Scientist: The target is a SmpA/OlmA domain-containing lipoprotein from Pseudomonadota.

Target sequence: MPGKVLKASAAAILSISLAGCAMEAYDSKARSDAMSWIGEPIAKVIKRFGQPESVSGDAAKKKYVWKEYENYSNDYTYTYYEQGHGSTPNSTVLNQKTGTGNQSGYYTCIYVFYADASGTVVDATAKGECR

Starting nanobody, numbered sequentially along the chain: QVQLVESGGGVVQAGGSLRLSCAASGSTSNLGSMAWYRQAPGNVRRLVAAIRRLGDSTNYEDSVRGRFTISRDNAENTVSLQMNSLKPEDTAIYYCNVKTRITPSSSSKDSWGQGTQVTVSS

A model of the two together, with the target as the first chain:
């Protein structure tokens, strides 16, 4: 499954509160990933991600934007068990069965990089389900 | 339209390795996630591995994790699947898949290759 679940620290006696926004966790991870490119040549980012959707700004500081929006629909199988006859009288066994299902949704990912006149990434940010 | 051509399938002994490759051609300016699926006889087509265009995000089915490695080259519009420590259970037709990148107002579309047979003998 592509989603992530935030875990909160339990309070004493130990109620556990799952954070309500998986998008916050995705955004933080995406931003951290984008910031790891600071100091790299923008050409290396382009080699990795392909052509940006837009380039703007002036020669001293250019802004490069990648955007991705994607539907997905994945068929999957799962295992379940049904009770059946065992090999001896009055015994039972669990028979393995296979079911099918589908997981669908969409994801978004936006990267923004700023490069200086030498083509070095000097700032970066991102949003969405990038990792 | 996007055309996908798989290569690298064949017959191999258990414990062996194969590398599948898939090249996308045609309308390739809006490619999104790329993936490998497989279908064994009598079963549904199942995801094996997927890789997104942005970031290093990969996803593997549990049975292949640690043995298979998906990679992609956005400059060449190719996706590859390195399959190591192959088992008879890996025998299937392997299909390359790519999703079209969309705007928020558009449905994504899947494109599929014709499939390549991988047979792992004991």
């Amino acid at each position: 499954m592509p989603g992530k679940v935030l875990k909160a620290s339990a309070a004493a006696i130990l109620s556990i509160s799952l954070a309500g926004c998986a998008m916050e966790a995705y955004d933080s991870k995406a931003r951290s990933d984008a910031m790891s490119w600071i100091g790299e040549p923008i050409a290396k980012v382009i080699k990795r991600f392909g052509q940006p959707e837009s380039v703007s700004g002036d020669a001293a500081k250019k802004k490069y934007v990648w955007k991705e929006y994607e539907n997905y629909s994945n068929d999957y199988t799962y295992t379940y068990y049904e009770q059946g006859h065992g090999s001896t009288p009055n015994s039972t066994v669990l028979n393995q069965k296979t079911g099918t299902g589908n997981q669908s949704g969409y994801y978004t990912c936006i990267y923004v990089f700023y490069a200086d006149a030498s083509g070095t990434v000097v700032d970066a940010t991102a949003k969405g389900e990038c990792r | 339209q996007v055309q996908l051509v798989e290569s690298g399938g064949g017959v191999v002994q258990a414990g062996g390795s194969l590398r599948l490759s898939c090249a996308a051609s045609g309308s390739t300016s809006n490619l999104g996630s790329m993936a490998w699926y497989r279908q064994a006889p009598g079963n549904v087509r199942r995801l094996v591995a997927a890789i997104r265009r942005l970031g290093d995000s990969t996803n593997y089915e549990d049975s292949v994790r640690g043995r298979f490695t998906i990679s992609r080259d956005n400059a060449e519009n190719t996706v590859s699947l390195q399959m190591n420590s192959l088992k008879p259970e890996d025998t299937a037709i392997y299909y390359c898949n790519v999703k079209t990148r969309i705007t928020p107002s558009s449905s994504s579309k899947d494109s599929w290759g014709q499939g390549t047979q991988v047979t792992v003998s004991s």

Colleague: All structures and binding verdicts here are computed, not measured.

Scientist: Is the nanobody predicted to bind better with R52G and D56L? In CDR2, R52 lies against target Y107 and hydrogen-bonds to the backbone of target E129, while D56 forms a salt bridge with target R48.

Colleague: No, the prediction is worse, and the mutant cannot be placed reliably. Glycine has no side chain and leucine no charge, so losing either anchor could be responsible.

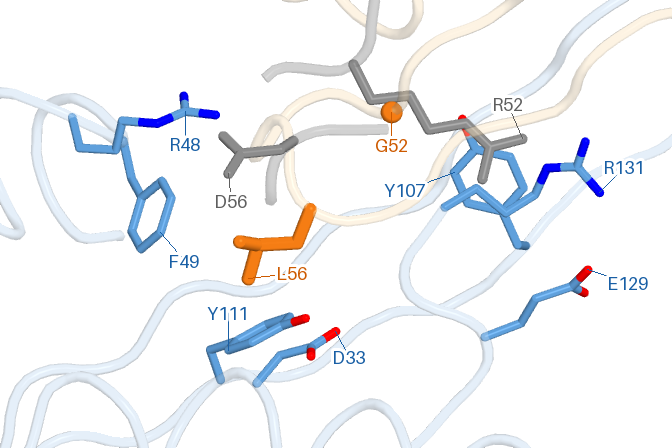
R52G and D56L near target R48, Y107 and E129, with old side chains gray, new ones orange and target residues blue. These views use one predicted model apiece and draw its polar contacts as dashes; the text follows the consensus of the predictions, so the two can differ.

Scientist: Can I order S33G with G55D without losing predicted binding? S33, in CDR1, hydrogen-bonds to target E70 through side chain and backbone. G55, in CDR2, brushes target R48, F49, Y111 and C130.

Colleague: No, predicted binding drops, with no dependable binding arrangement. The mutant gives up a hydroxyl and puts a charge near aromatic rings, and either could hurt.

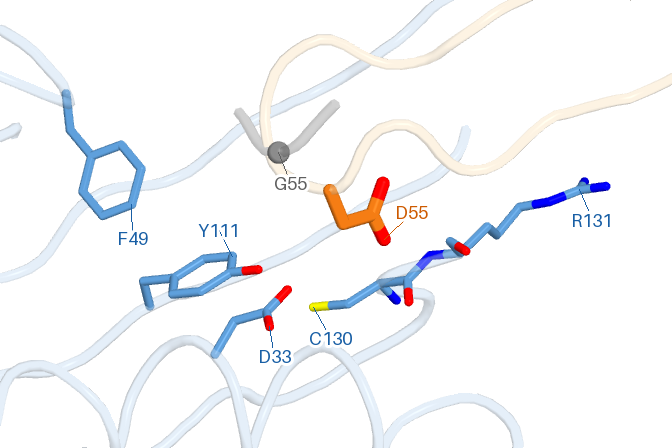
G55D near target F49, Y111 and C130.

Scientist: Is the mutant with T103K and S106A predicted to bind more tightly or more loosely? In CDR3, T103 has no lasting contact and S106 grazes target N71.

Colleague: Neither, the prediction is about the same. K103 only skims target E53, and A106 skims target Y69 and N71, probably too lightly to matter. The starting sequence remains the working design.

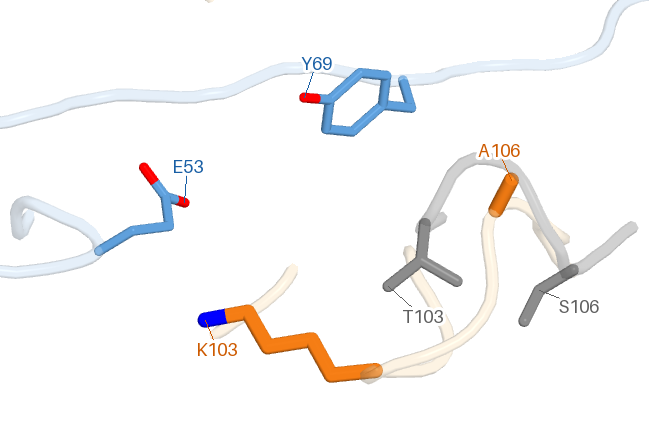
T103K and S106A near target E53 and Y69.

Scientist: Do L54E and S107F improve predicted binding? L54, in CDR2, nestles among target F49, W66, E68, C109 and Y111. S107, in CDR3, just reaches target N71.

Colleague: No, predicted binding is worse and the pose uncertain. Burying a carboxylate in a mostly hydrophobic pocket beside target E68 is probably costly, though the bulky F107 may contribute.

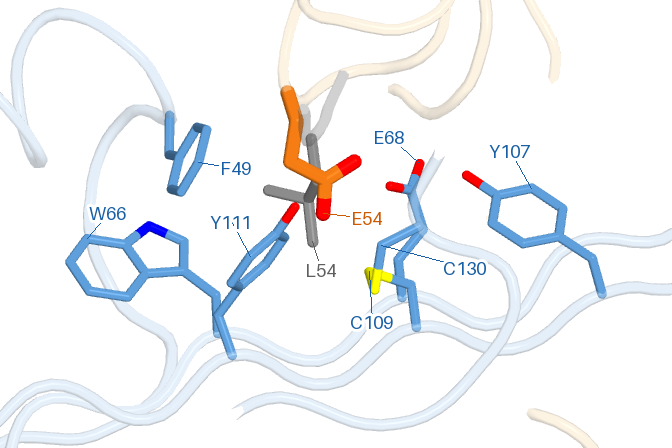
L54E laid onto the working design's pose, among target F49, W66, E68 and Y111.

Scientist: Is it safe to order D56G with S57P? D56 has that salt bridge to target R48, and its CDR2 neighbor S57 rests on target R131.

Colleague: Yes, predicted binding improves, and this becomes the working design. G56 and P57 only graze target R131, and binder K99 leaves target E70, but the backbones of binder R53 and L54 gain hydrogen bonds to target E68. Flexible glycine beside rigid proline may shape a turn that seats the loop better.

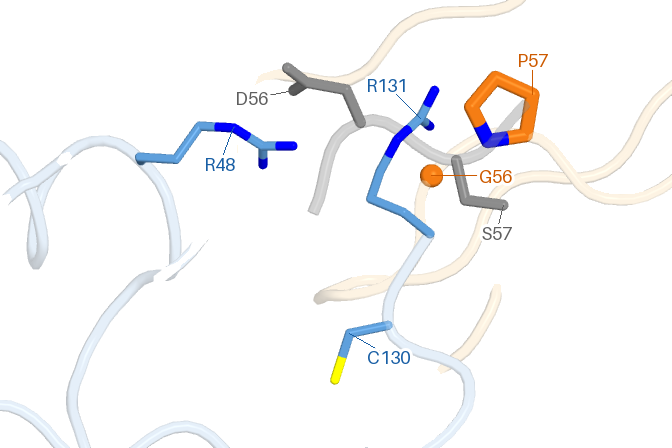
D56G and S57P near target R48, C130 and R131.

Scientist: Is modelled binding tighter or looser with R53E and L54G? R53 hydrogen-bonds to the backbones of target F49 and K67 and forms salt bridges with target E53 and E68. L54 fills its pocket, now touching target K67 too.

Colleague: Far looser in the prediction, with no trustworthy pose. The likely problems are a negative charge facing target glutamates and an emptied pocket.

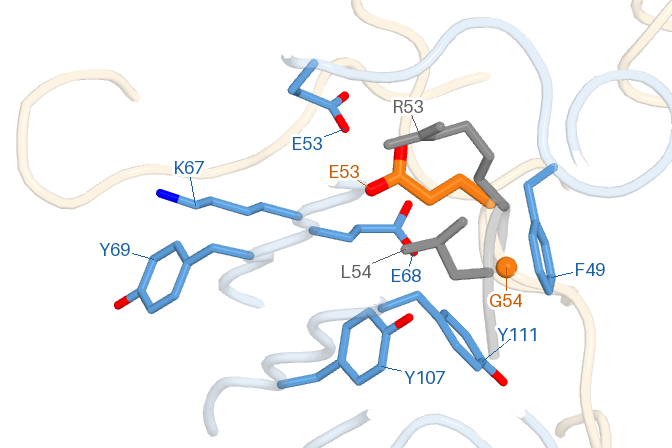
R53E and L54G laid onto the working design's pose, near target F49, E53, K67 and E68.

Scientist: Is it expected to bind better with S29Y in CDR1 and I102T in CDR3? Neither old residue holds a consistent contact in the working design.

Colleague: Yes, it is predicted to, and both mutations carry forward. Y29 lightly touches target Q51, P52 and E53, while T102 makes no lasting contact. The binder's framework A75 settles against target K47, and binder R52 loses a salt bridge to target E129. These small changes don't clearly explain the gain.

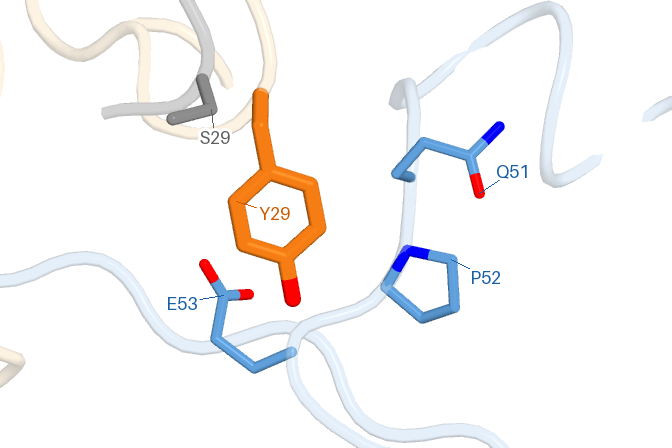
S29Y beside target Q51, P52 and E53.

Scientist: Can I order R52F with R53E and keep the predicted binding? R52 now lies against target E68, E70 and Y107, forming a salt bridge with E70. R53 still holds target E53 and the backbones of target F49 and K67.

Colleague: No, predicted binding falls sharply, and no convincing complex emerges. Removing both positive charges and adding a negative one probably suits this acidic strand poorly.

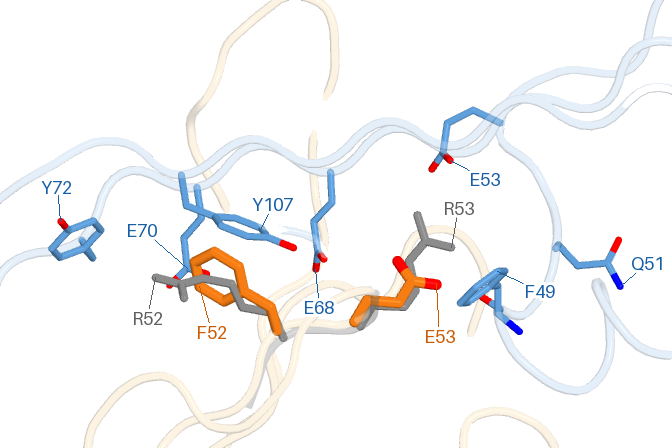
R52F and R53E laid onto the working design's pose, near target E53, E68, E70 and Y107.

Scientist: Which way does computed binding move with S33E and L54W? S33 hydrogen-bonds to target E70, and L54 occupies the pocket by target F49 and W66.

Colleague: Toward much weaker predicted binding, without a reliable pose. Glutamate may repel target E70, and tryptophan, although hydrophobic, may be too large for the pocket.

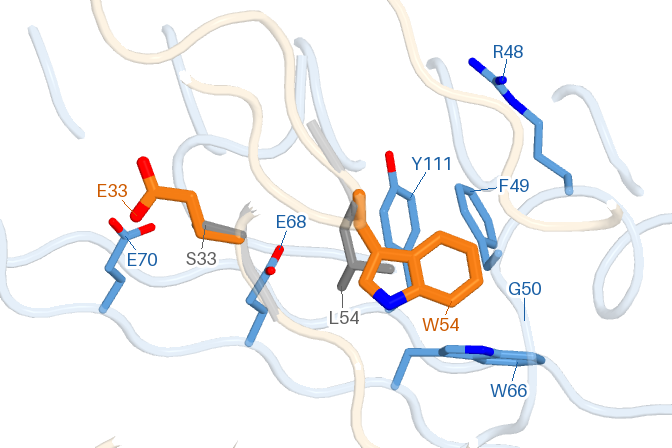
S33E and L54W laid onto the working design's pose, near target F49, W66, E68 and E70.

Scientist: Do Y29F and S33T help? Y29 brushes target Q51, P52 and E53, and S33 has its bond to target E70.

Colleague: No, the prediction is worse. T33 keeps that bond and adds a backbone one to the same glutamate, whereas F29 has no persistent contact. The missing tyrosine hydroxyl might matter, but its contacts are too faint for a firm explanation.

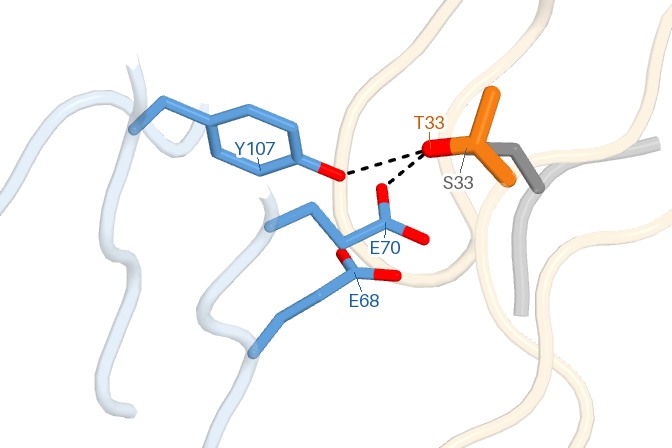
S33T near target E68, E70 and Y107.

Scientist: Could I order S33T with S106G without losing predicted binding? S33 again starts out bonded to target E70, and S106 has no regular partner.

Colleague: Yes, binding is predicted to improve, making this the working design. T33 retains the bond to target E70. G106 pairs backbone to backbone with target N71, and binder S105 gains a backbone hydrogen bond there too. Glycine may let CDR3 lie along the strand. Since S33T appears in mutants with opposite outcomes, its own effect is unclear.

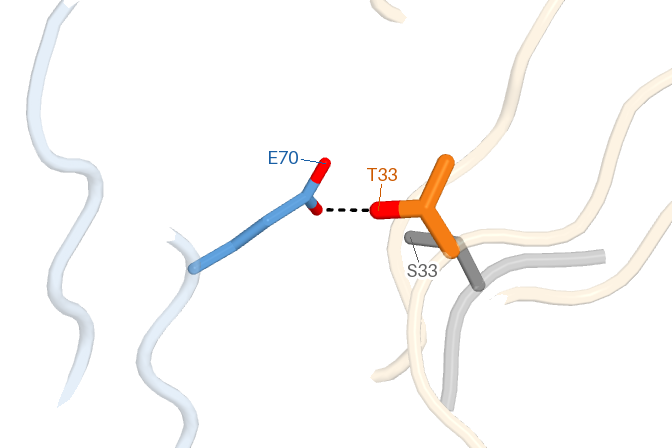
S33T beside target E70.

Scientist: Is the mutant with R53H and L54I predicted to bind more tightly or more loosely? R53 links target F49, E53 and K67, L54 fills the pocket, and both backbones bond to target E68.

Colleague: Much more loosely, as modelled, and the nanobody shifts. H53 bonds to target R48 and E68 but lacks arginine's salt bridge. I54 keeps most pocket contacts without the backbone bond, and binder G106 loses its backbone pairing. Shorter, largely neutral histidine probably cannot replace arginine, and isoleucine's branching may also disturb the loop.

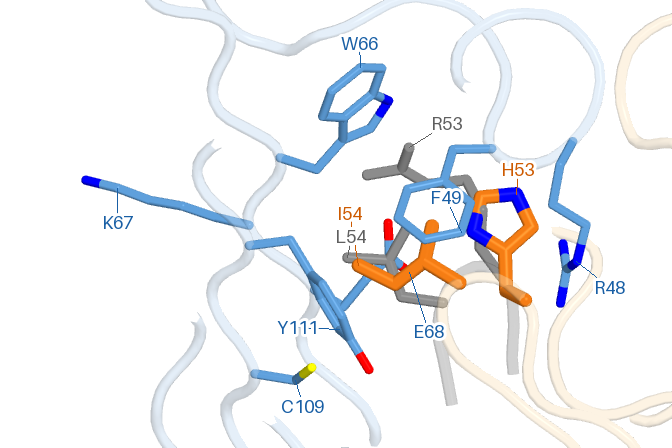
R53H and L54I near target R48, F49, W66 and E68.

Scientist: Is predicted binding better with R52G and G56M? R52 forms a salt bridge with target E70 and leans on target Y107. G56 skims target R131.

Colleague: No, far worse by prediction, with no credible placement. Losing arginine's charge and packing is a plausible cause, and methionine may also strain a turn suited to glycine.

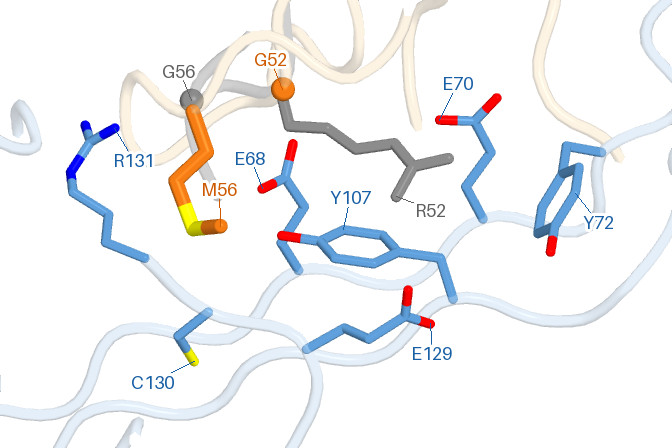
R52G and G56M laid onto the working design's pose, near target E70, Y107 and R131.

Scientist: Can I order G106V with S107V without a predicted loss? G106 pairs with the backbone of target N71, which S107 only brushes.

Colleague: No, predicted binding drops. In a shifted pose, V106 rests on target Y69, and V107 lies against target E70 and pairs with the backbones of target Y69 and N71. But binder R52 loses its salt bridge, and R53 and L54 lose their backbone bonds to target E68. CDR3 seems to gain contacts at the expense of CDR2.

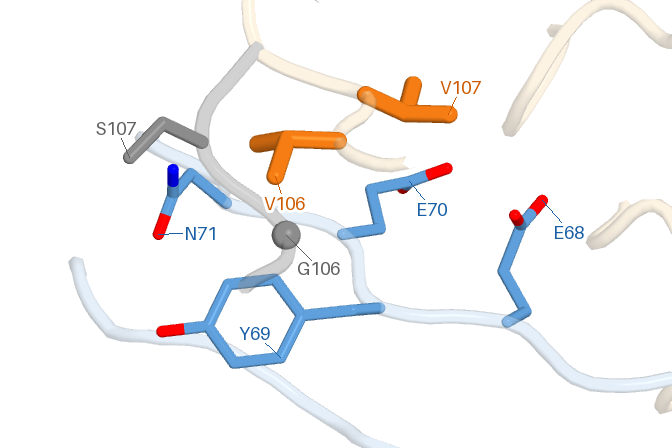
G106V and S107V near target Y69, E70 and N71, with the old binder laid onto the new pose.

Scientist: Is computed binding stronger or weaker with G56S and G106S? G56 grazes target R131, and G106 has its pairing with target N71.

Colleague: The prediction is far weaker, and the pose moves. S56 skims target D33, C130 and R131. S106 bonds to target N71, but the backbone pairing is gone, as are CDR2's salt bridge to target E70 and backbone bonds to target E68. Even a small side chain may restrict shapes these loops need.

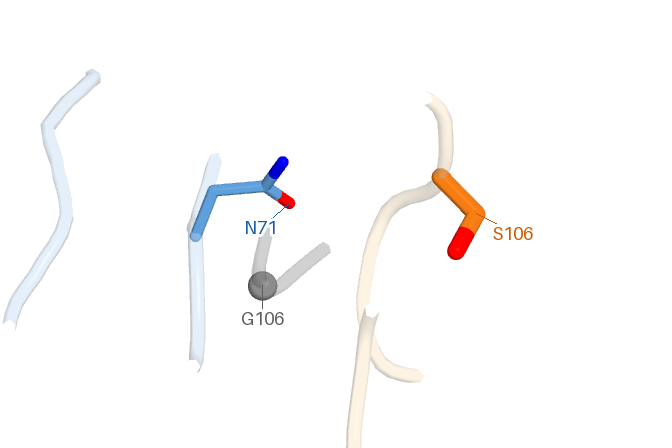
G106S beside target N71, with the old binder laid onto the new pose.

Scientist: Does G55Q with G106S improve predicted binding? The backbone of G55 hydrogen-bonds to target Y107, and G106 pairs with target N71.

Colleague: No, modelled binding is far worse. The nanobody shifts, with Q55 against target C130 and R131, and S106 again bonded to target N71 without the pairing. Binder R52 leaves target Y107 and nears the like-charged target R131, while L54 loses target K67 and C109. Glutamine may pry CDR2 out of its seat, though G106S could share the blame.

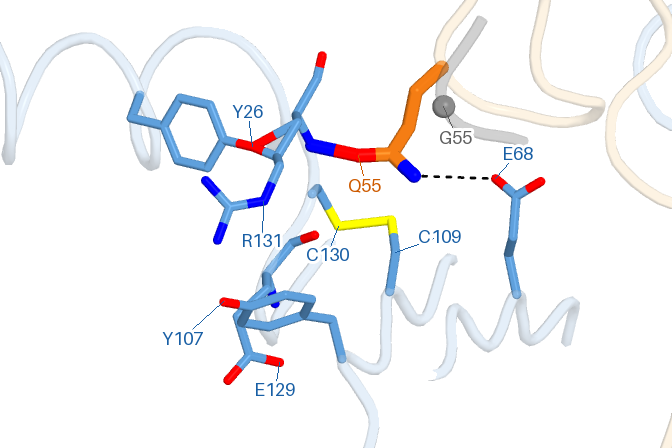
G55Q near target Y107, C130 and R131.

Scientist: Can I order T33Y with G55D and expect predicted binding to hold? T33 hydrogen-bonds to target E70, and G55 to target Y107.

Colleague: No, predicted binding drops steeply, and the pose is unresolved. Tyrosine may be too long for threonine's place, and aspartate may crowd the turn.

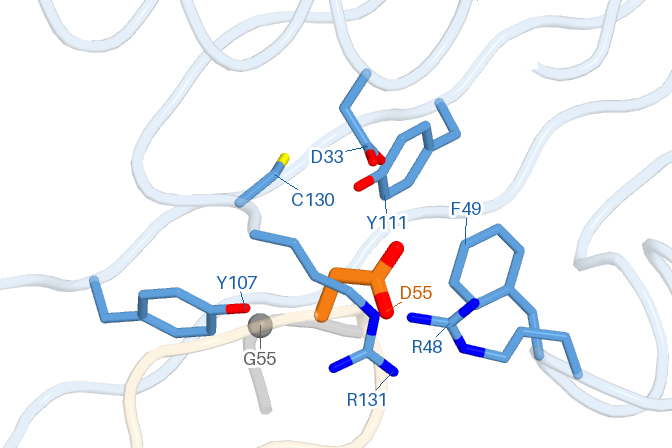
G55D laid onto the working design's pose, near target F49, Y107 and Y111.

Scientist: Which design comes out best overall?

Colleague: The one carrying S29Y, S33T, D56G, S57P, I102T and S106G. It is predicted to bind far better than the start, with moderate confidence in its interface.

Final sequence: QVQLVESGGGVVQAGGSLRLSCAASGSTYNLGTMAWYRQAPGNVRRLVAAIRRLGGPTNYEDSVRGRFTISRDNAENTVSLQMNSLKPEDTAIYYCNVKTRTTPSGSSKDSWGQGTQVTVSS

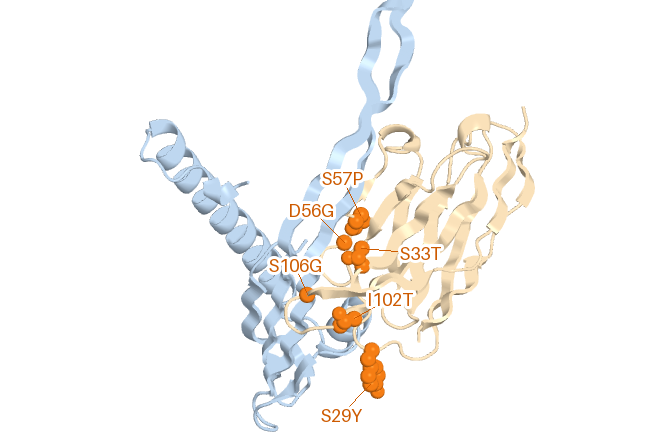
The final complex, with the target pale blue, the nanobody pale orange and side chains that differ from the start as orange spheres.

Scientist: What does this target want from a binder?

Colleague: The predictions favor an interface centered on CDR2. Binder arginines at 52 and 53 meet target E70 and E53, and leucine at 54 fills the pocket lined by target F49, W66, C109 and Y111. Glycines at 55 and 56, followed by proline, appear to let that loop bond to target E68 and Y107. A small hydroxyl side chain at binder 33 suits target E70, and glycine at 106 accompanies backbone pairing with target N71. In the framework, binder R46 rests on target T77, and binder N74 meets target R48 and F49.

The predictions disfavor acidic residues at binder 33 or 53 through 55, losing either CDR2 arginine, reshaping L54, and adding side chains at those glycines. Because the mutations come in pairs, these preferences remain inferences, and extra contacts do not guarantee better predicted binding when CDR2 is displaced.